A lone tryptophan sits in a helix just beyond a loop rich in cysteine and glycine on ArsD, the arsenical resistance operon repressor from Syntrophothermus. This protein was the target for an antibody Fv.

Target: MADEKVLVEVFDGKAVAIGCGCSAPCGSDEGCGADISWKEATEKLACDLSRTYGEKVEVKYVDTREKGIKAYPMIQRLAEVGYPFPIISIGGKPRLAGAIDVEQIQSMLDEVLSA

Starting binder: VH: DVQLQESGPSLVKPSQTLSLTCSVTGDSLDGDRWSWIRKFPGNRLEYMGYVYSSGRARYNPSLKSRISITRDTSKNQYYLDLNSVTTEDTATYYCANDFFGYWGQGTLVTVSA VL: DIVLTQSPATLSVTPGNSVSLSCRASQSIYMNLHWYQQKSHESPRLLIKYAITRVSGIPSRFRGRGRGTRFRLSINSVETEDFGMYFCQQLLSHPYTFGGGTKLEIK

Co-folded model of the target and the binder:
Amino acid sequence: MADEKVLVEVFDGKAVAIGCGCSAPCGSDEGCGADISWKEATEKLACDLSRTYGEKVEVKYVDTREKGIKAYPMIQRLAEVGYPFPIISIGGKPRLAGAIDVEQIQSMLDEVLSA
Amino acid sequence: DVQLQESGPSLVKPSQTLSLTCSVTGDSLDGDRWSWIRKFPGNRLEYMGYVYSSGRARYNPSLKSRISITRDTSKNQYYLDLNSVTTEDTATYYCANDFFGYWGQGTLVTVSA
Amino acid sequence: DIVLTQSPATLSVTPGNSVSLSCRASQSIYMNLHWYQQKSHESPRLLIKYAITRVSGIPSRFRGRGRGTRFRLSINSVETEDFGMYFCQQLLSHPYTFGGGTKLEIK
């Protein structure tokens, strides 16, 4: 009898072009233009989900820049139509983009695990 | 092409339950979340909550236990129940898939004695 | 809840001139902002998704920019069909709140 974990994949990739397009002054260092480490955010997500789900859920960070986006055709398609990284798959299906929302991920995991 | 259509009464008395139906055509409810949003007089929009195809729902805390959002996947419909309404619940109610930007045409519900 | 503050509340413009509308979030929402147009008697129409990406069929005179807490919607050379309400919505965390709107009206 095979035990299956639900896989949460956080895909990272080439950032959307960054500029001083927000209202903050370009010298302020707050609320504008800062890079977000989705790798670090994924590590935090993994900790949070481990507390709730234990070994039923596995979290994996995937940097699409390492192999190139063409290695990930479904993710490439979503990025091309305007979904910003991170793109998050749950159970092998992309479900979320643009942020890591732990509560929304938990809601989807609860749905998948109760099946 | 996805279309959403709200239906239900246009007039509800205070203390009653407002009940609306959203019928979805051109896509199935499966795999998505489906929302209710309302617009008050004065052009303020309030996100009320959503339901997943599984039936799991999430509600704006401002509505607390007054709200219920449910669905029937065999009919490709989802529903809003808002309990104990007052005149402050008078609004245009929209069903929407706000992730993809699909909105129904809206239905005005007036709460009046 | 994440609060979105739109300014100005009303913006009067002569057709042919350009405008810029502001939306500010109470905390960073990264790129998780949509811009909507709503004309009288119509449903909201999605113009810009994820802060900068125009939806198919939206004219190029509409341009979104920003990330984090501060966002702008620009309309170059406003046309008479552009008058109406403009709303921003954040999609970072539930509840997915809206700004108070900017009314774009003819001067």

All structures and binding outcomes were computed, and none was measured. Residues are numbered sequentially along each chain. Each design was built on and compared with the reference, the best design so far. The first reference was the starting binder, which had no reliable pose.

Adding heavy R58T and light Y50R, in CDR-H2 and CDR-L2, was predicted to weaken binding. The pair removed a positive charge from one loop and replaced an aromatic ring with one in the other. Neither version docked reliably, so contacts could not explain the result.

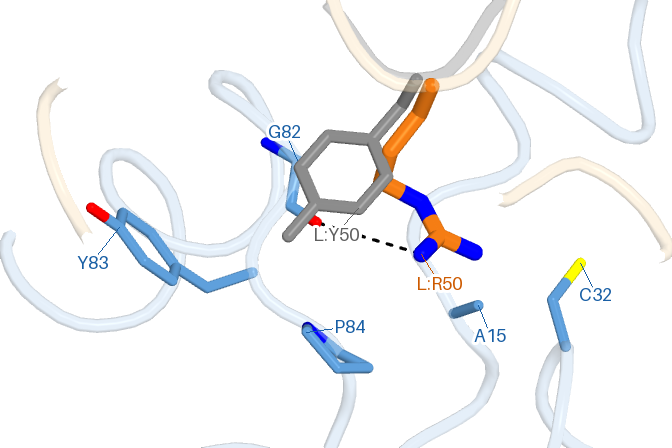
Light Y50R near target G82, Y83 and P84, with the old side chain gray, the new one orange and target residues blue. Only one of the repeated predictions is pictured each time, with dashes for its possible hydrogen bonds; the text goes by what most predictions agree on, which may be fewer bonds.

Under heavy S53N, in CDR-H2, the modelled interface became stronger. A pose now emerged, though the asparagine only grazed target E111, too little to explain the gain. This design became the reference.

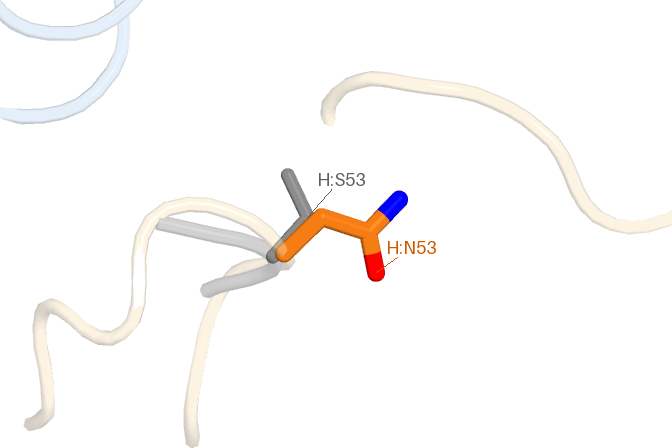
Heavy S53N, with no target residue near enough to be drawn.

Once light Y30F was made in CDR-L1, the binder was expected to grip more loosely than the reference. The tyrosine had rested against target I36 and the tryptophan, W38. Without its hydroxyl the pose became uncertain, suggesting that a ring alone was insufficient here.

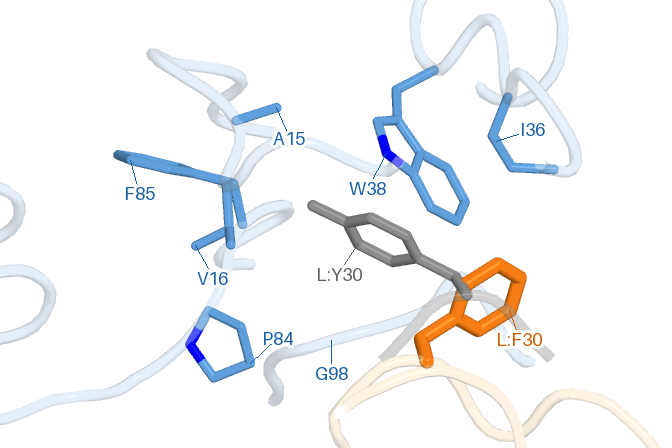
Light Y30F near target I36, W38, F85 and G98.

Predicted affinity was severely compromised by heavy R58H with light Y50M and I52R. Heavy R58 had formed salt bridges with target D101 and E103, light Y50 had lain against target Y83 and P84, and light I52 had brushed target V16 and A17. No reliable pose remained. Losing either the charge pairing or the aromatic packing could have contributed.

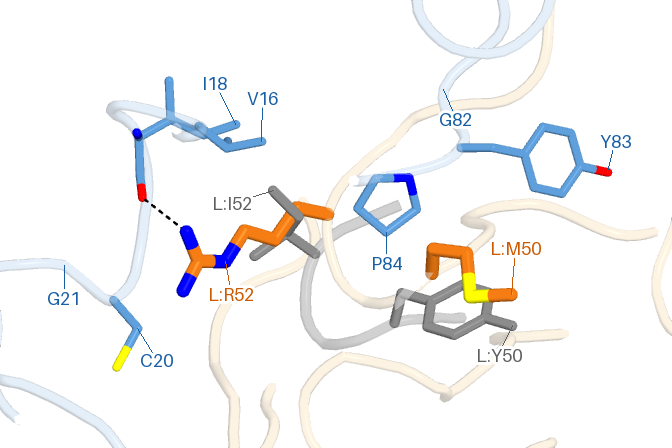
Light Y50M and I52R near target V16, I18, Y83 and P84.

In this binder, heavy F99W with light N32V greatly boosted predicted binding. In CDR-H3, the phenylalanine had made no lasting contact, whereas the larger tryptophan reached target Y83, R95 and L96. In CDR-L1, valine kept the packing against target G98 but gave up a hydrogen bond to its backbone. The pose shifted, and heavy R58 lost its salt bridge to target D101. Added nonpolar contact plausibly helped, although neither mutation was tested alone. Both entered the reference.

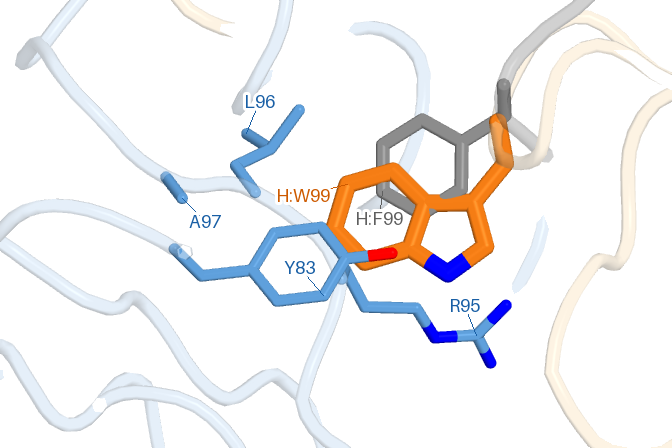
Heavy F99W beside target Y83, R95, L96 and A97.

Adding light Y30N, M31Q and T53I was predicted to tighten binding. Light N30 exchanged packing on target I36, W38 and A99 for hydrogen bonds to the backbone of target F85 and G98. Light Q31 left target I18, bonded to the backbone of target A17 and G82, and packed against A17 and P84. Amides suit such exposed loop backbone because they can both donate and accept hydrogen bonds. Light I53, in CDR-L2, extended its contact from target G82 to V81 and Y83. As the pose shifted, heavy R33 paired with target D101 and heavy Y50 bonded to target E103. All three mutations were kept, their individual shares unknown.

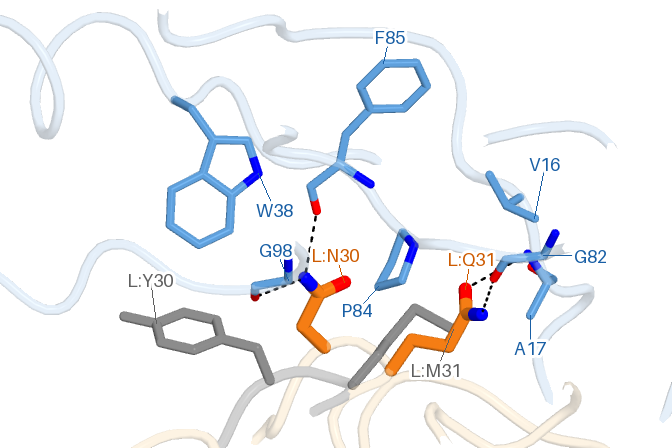
Light Y30N and M31Q among target A17, G82, P84, F85 and G98.

Under heavy R33K, in CDR-H1, the computed interface was neither stronger nor weaker. Lysine lost the salt bridge to target D101 and merely brushed Q104, while heavy Y50 lost its bond to target E103. Heavy R58 took over D101, perhaps compensating. The reference stood.

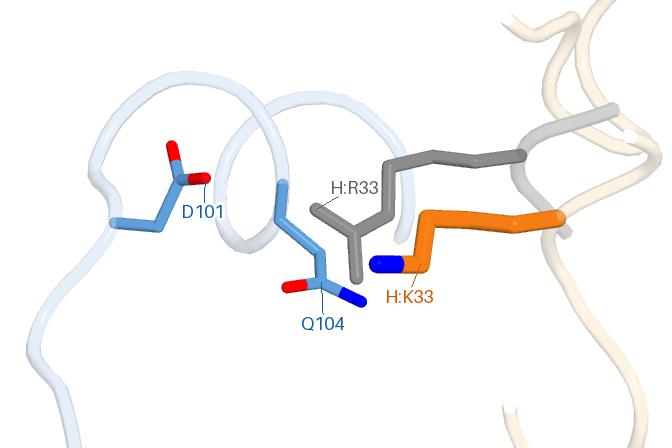
Heavy R33K near target D101 and Q104.

Once light I52Y was made, the modelled grip became far looser. Isoleucine had fitted against target A17 and G82, but tyrosine lay on I18 and G19 instead. The pose moved, costing heavy R33 its salt bridge and heavy Y52 its contacts with target E103 and Q104. The ring was probably too bulky for this spot.

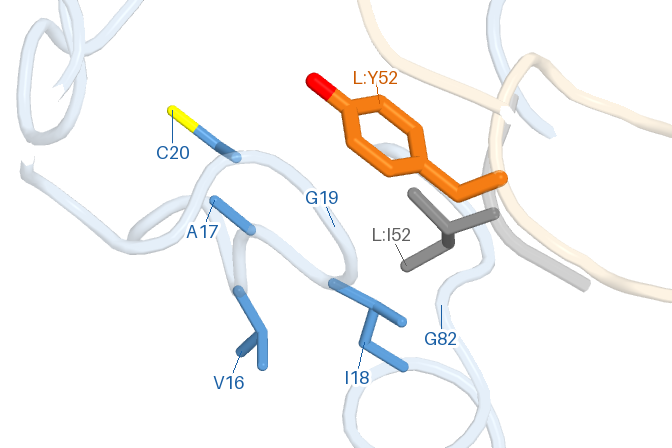
Light I52Y beside target A17, I18, G19 and G82.

Predicted affinity was compromised by heavy R33F and Y52F with light N30S. Heavy F33 could not pair with target D101, although heavy R58 again stepped in. Heavy F52 slid along the target helix from E103 and Q104 toward M108 and E111, losing a backbone hydrogen bond to Q104. Light S30 lost the bonds to target F85 and G98, perhaps because serine was too short.

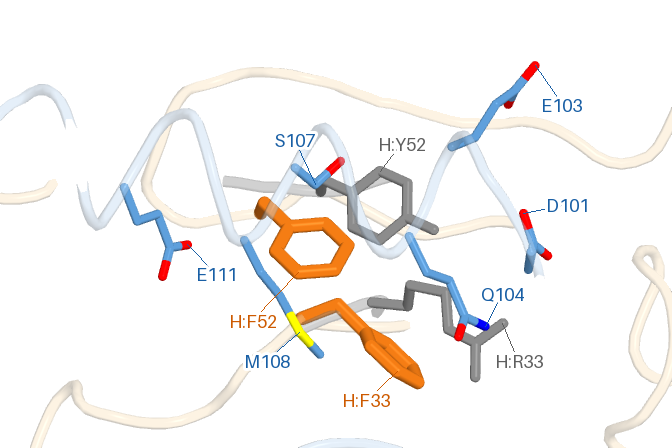
Heavy Y52F and R33F near target D101, Q104, S107, M108 and E111.

In this binder, heavy Y50H and Y52N with light I52L did not appreciably alter predicted binding. Heavy H50 lost the bond to target E103, heavy N52 retained only target S107, and light L52 only target A17. New contacts may have offset these losses, including heavy D32 with target Q104 and heavy R58 with target D101. The reference was unchanged.

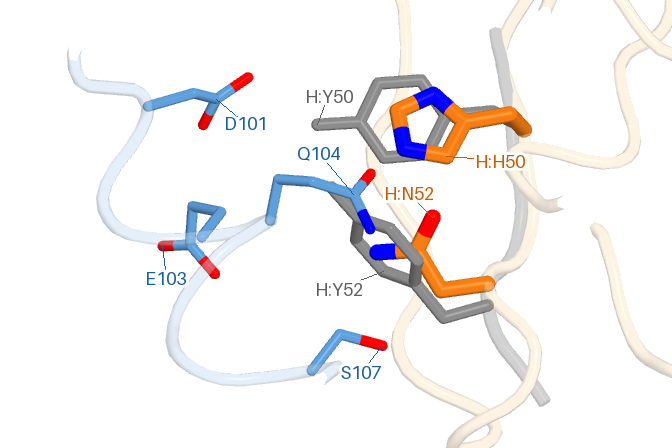
Heavy Y52N and Y50H near target D101, E103, Q104 and S107.

Adding heavy Y52F with light S28D and N30F was predicted to make binding much weaker. Heavy F52 again slid toward target M108 and E111, and light D28 lost the serine's faint contact with target I36. Light F30 packed against target I36, W38 and A99 but could not hydrogen-bond to the backbone of F85 and G98. The pose shifted, breaking heavy-chain bonds to target D101, E103 and Q106. Every replacement of light N30 had accompanied a decline, suggesting that its amide mattered.

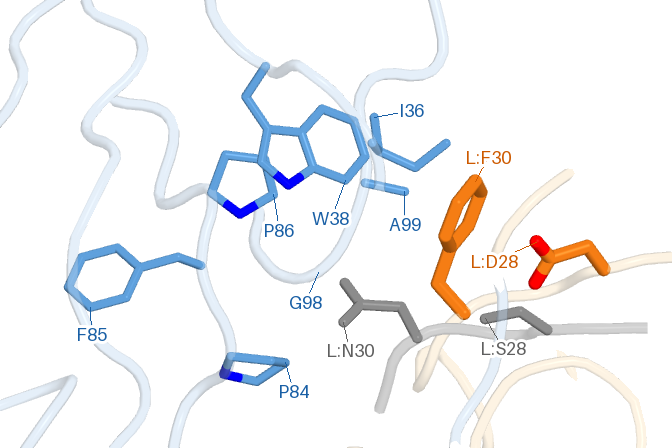
Light N30F and S28D near target I36, W38, F85, G98 and A99.

Under light L92F, in CDR-L3, the modelled interface became stronger. Leucine had touched only target A99, while phenylalanine also reached I36 and W38. The ring probably helped by covering this hydrophobic patch without sacrificing light N30. Meanwhile, heavy R33 moved to target Q104, heavy R58 took over target D101, and heavy Y50 and Y52 lost target E103. This design became the reference.

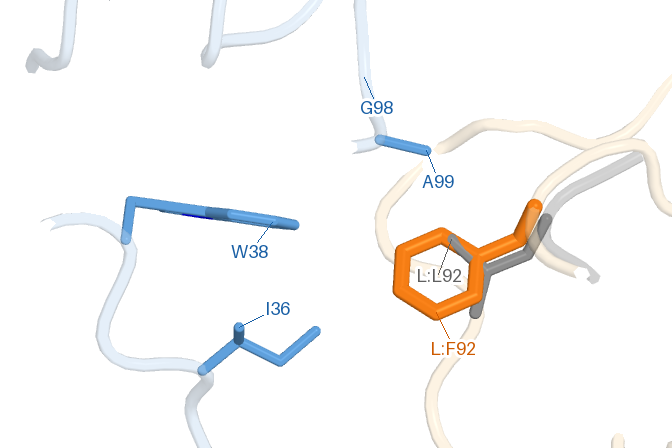
Light L92F beside target I36, W38, G98 and A99.

Once light A51G was made in CDR-L2, the binder was expected to grip about as tightly as before. Neither residue held a steady target contact. Light I52 lost its packing on target A17, and light R70 on target C22, at little apparent cost. Alanine was retained.

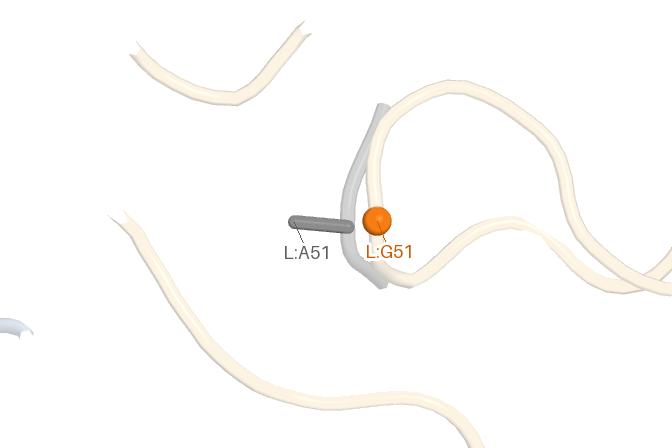
Light A51G, with no target residue in drawing range.

Predicted affinity was essentially unaltered by heavy Y52F alone. Phenylalanine kept the packing on target S107 and added Q104, so the hydroxyl seemed dispensable in this reference. That pointed toward the accompanying mutations in the earlier losses, though the background differed. Tyrosine stayed.

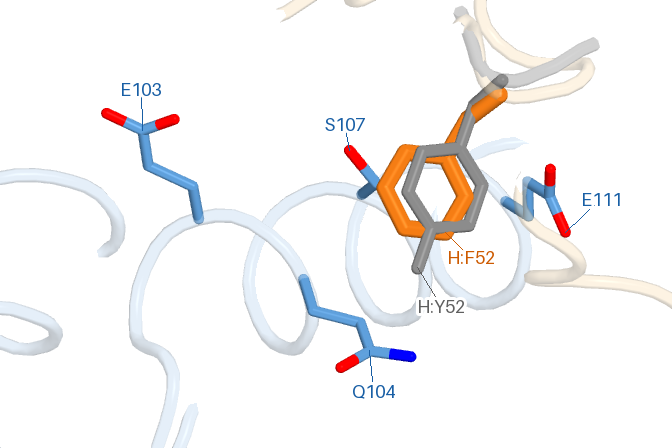
Heavy Y52F near target E103, Q104, S107 and E111.

In this binder, light Q31Y with Y50M sharply reduced predicted binding. The pair removed the amide bonded to the backbone of target A17 and G82, along with the ring resting on Y83, P84 and A97. No reliable pose survived, and either loss might have been responsible.

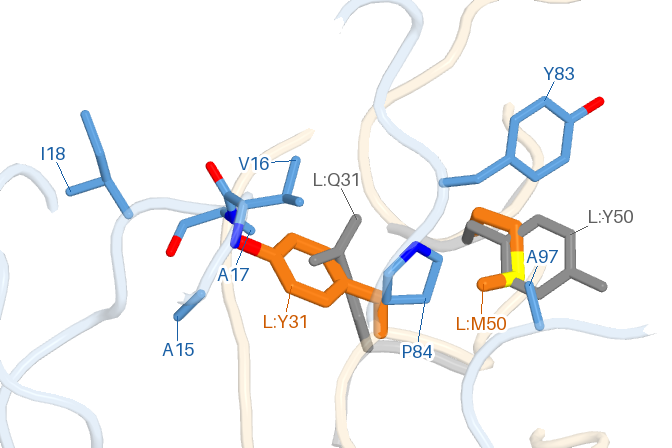
Light Q31Y and Y50M, overlaid on the earlier pose, near target A17, Y83, P84 and A97.

The best design carried heavy S53N and F99W with light Y30N, M31Q, N32V, T53I and L92F. It had a confidently modelled interface and was predicted to bind far better than the start.

Final binder: VH: DVQLQESGPSLVKPSQTLSLTCSVTGDSLDGDRWSWIRKFPGNRLEYMGYVYNSGRARYNPSLKSRISITRDTSKNQYYLDLNSVTTEDTATYYCANDWFGYWGQGTLVTVSA VL: DIVLTQSPATLSVTPGNSVSLSCRASQSINQVLHWYQQKSHESPRLLIKYAIIRVSGIPSRFRGRGRGTRFRLSINSVETEDFGMYFCQQLFSHPYTFGGGTKLEIK

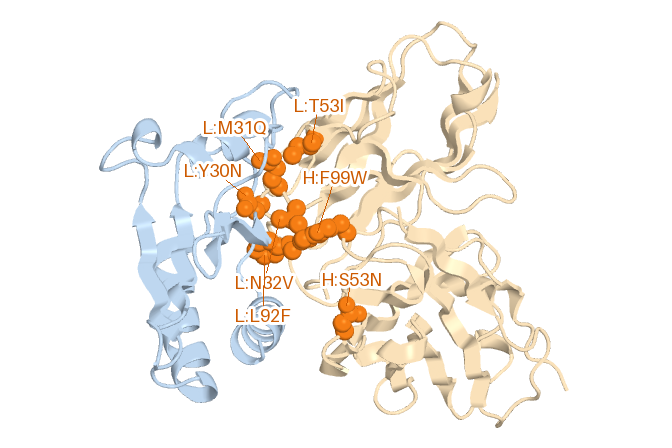
The final complex, with the target pale blue, the binder pale orange and the mutated side chains as orange spheres.

The predictions favored aromatic side chains over the target's hydrophobic patches: light F92 on I36, W38 and A99, light Y50 on Y83 and P84, and heavy W99 on L96. They favored amides at light 30 and 31 for the target's loop backbone, and aliphatic residues at light 32, 52 and 53. Only the gains from light L92F and heavy S53N were isolated, the latter without a clear structural cause.

In the final model, arginines at heavy 56 and 58 met target D110 and D101, while light framework residues lay along the cysteine-rich loop. Heavy 33, 50 and 52 tolerated some substitution. The predictions argued against a bulky ring at light 52, and, less directly, against removing the ring at light 50 or trading either amide for an aromatic residue.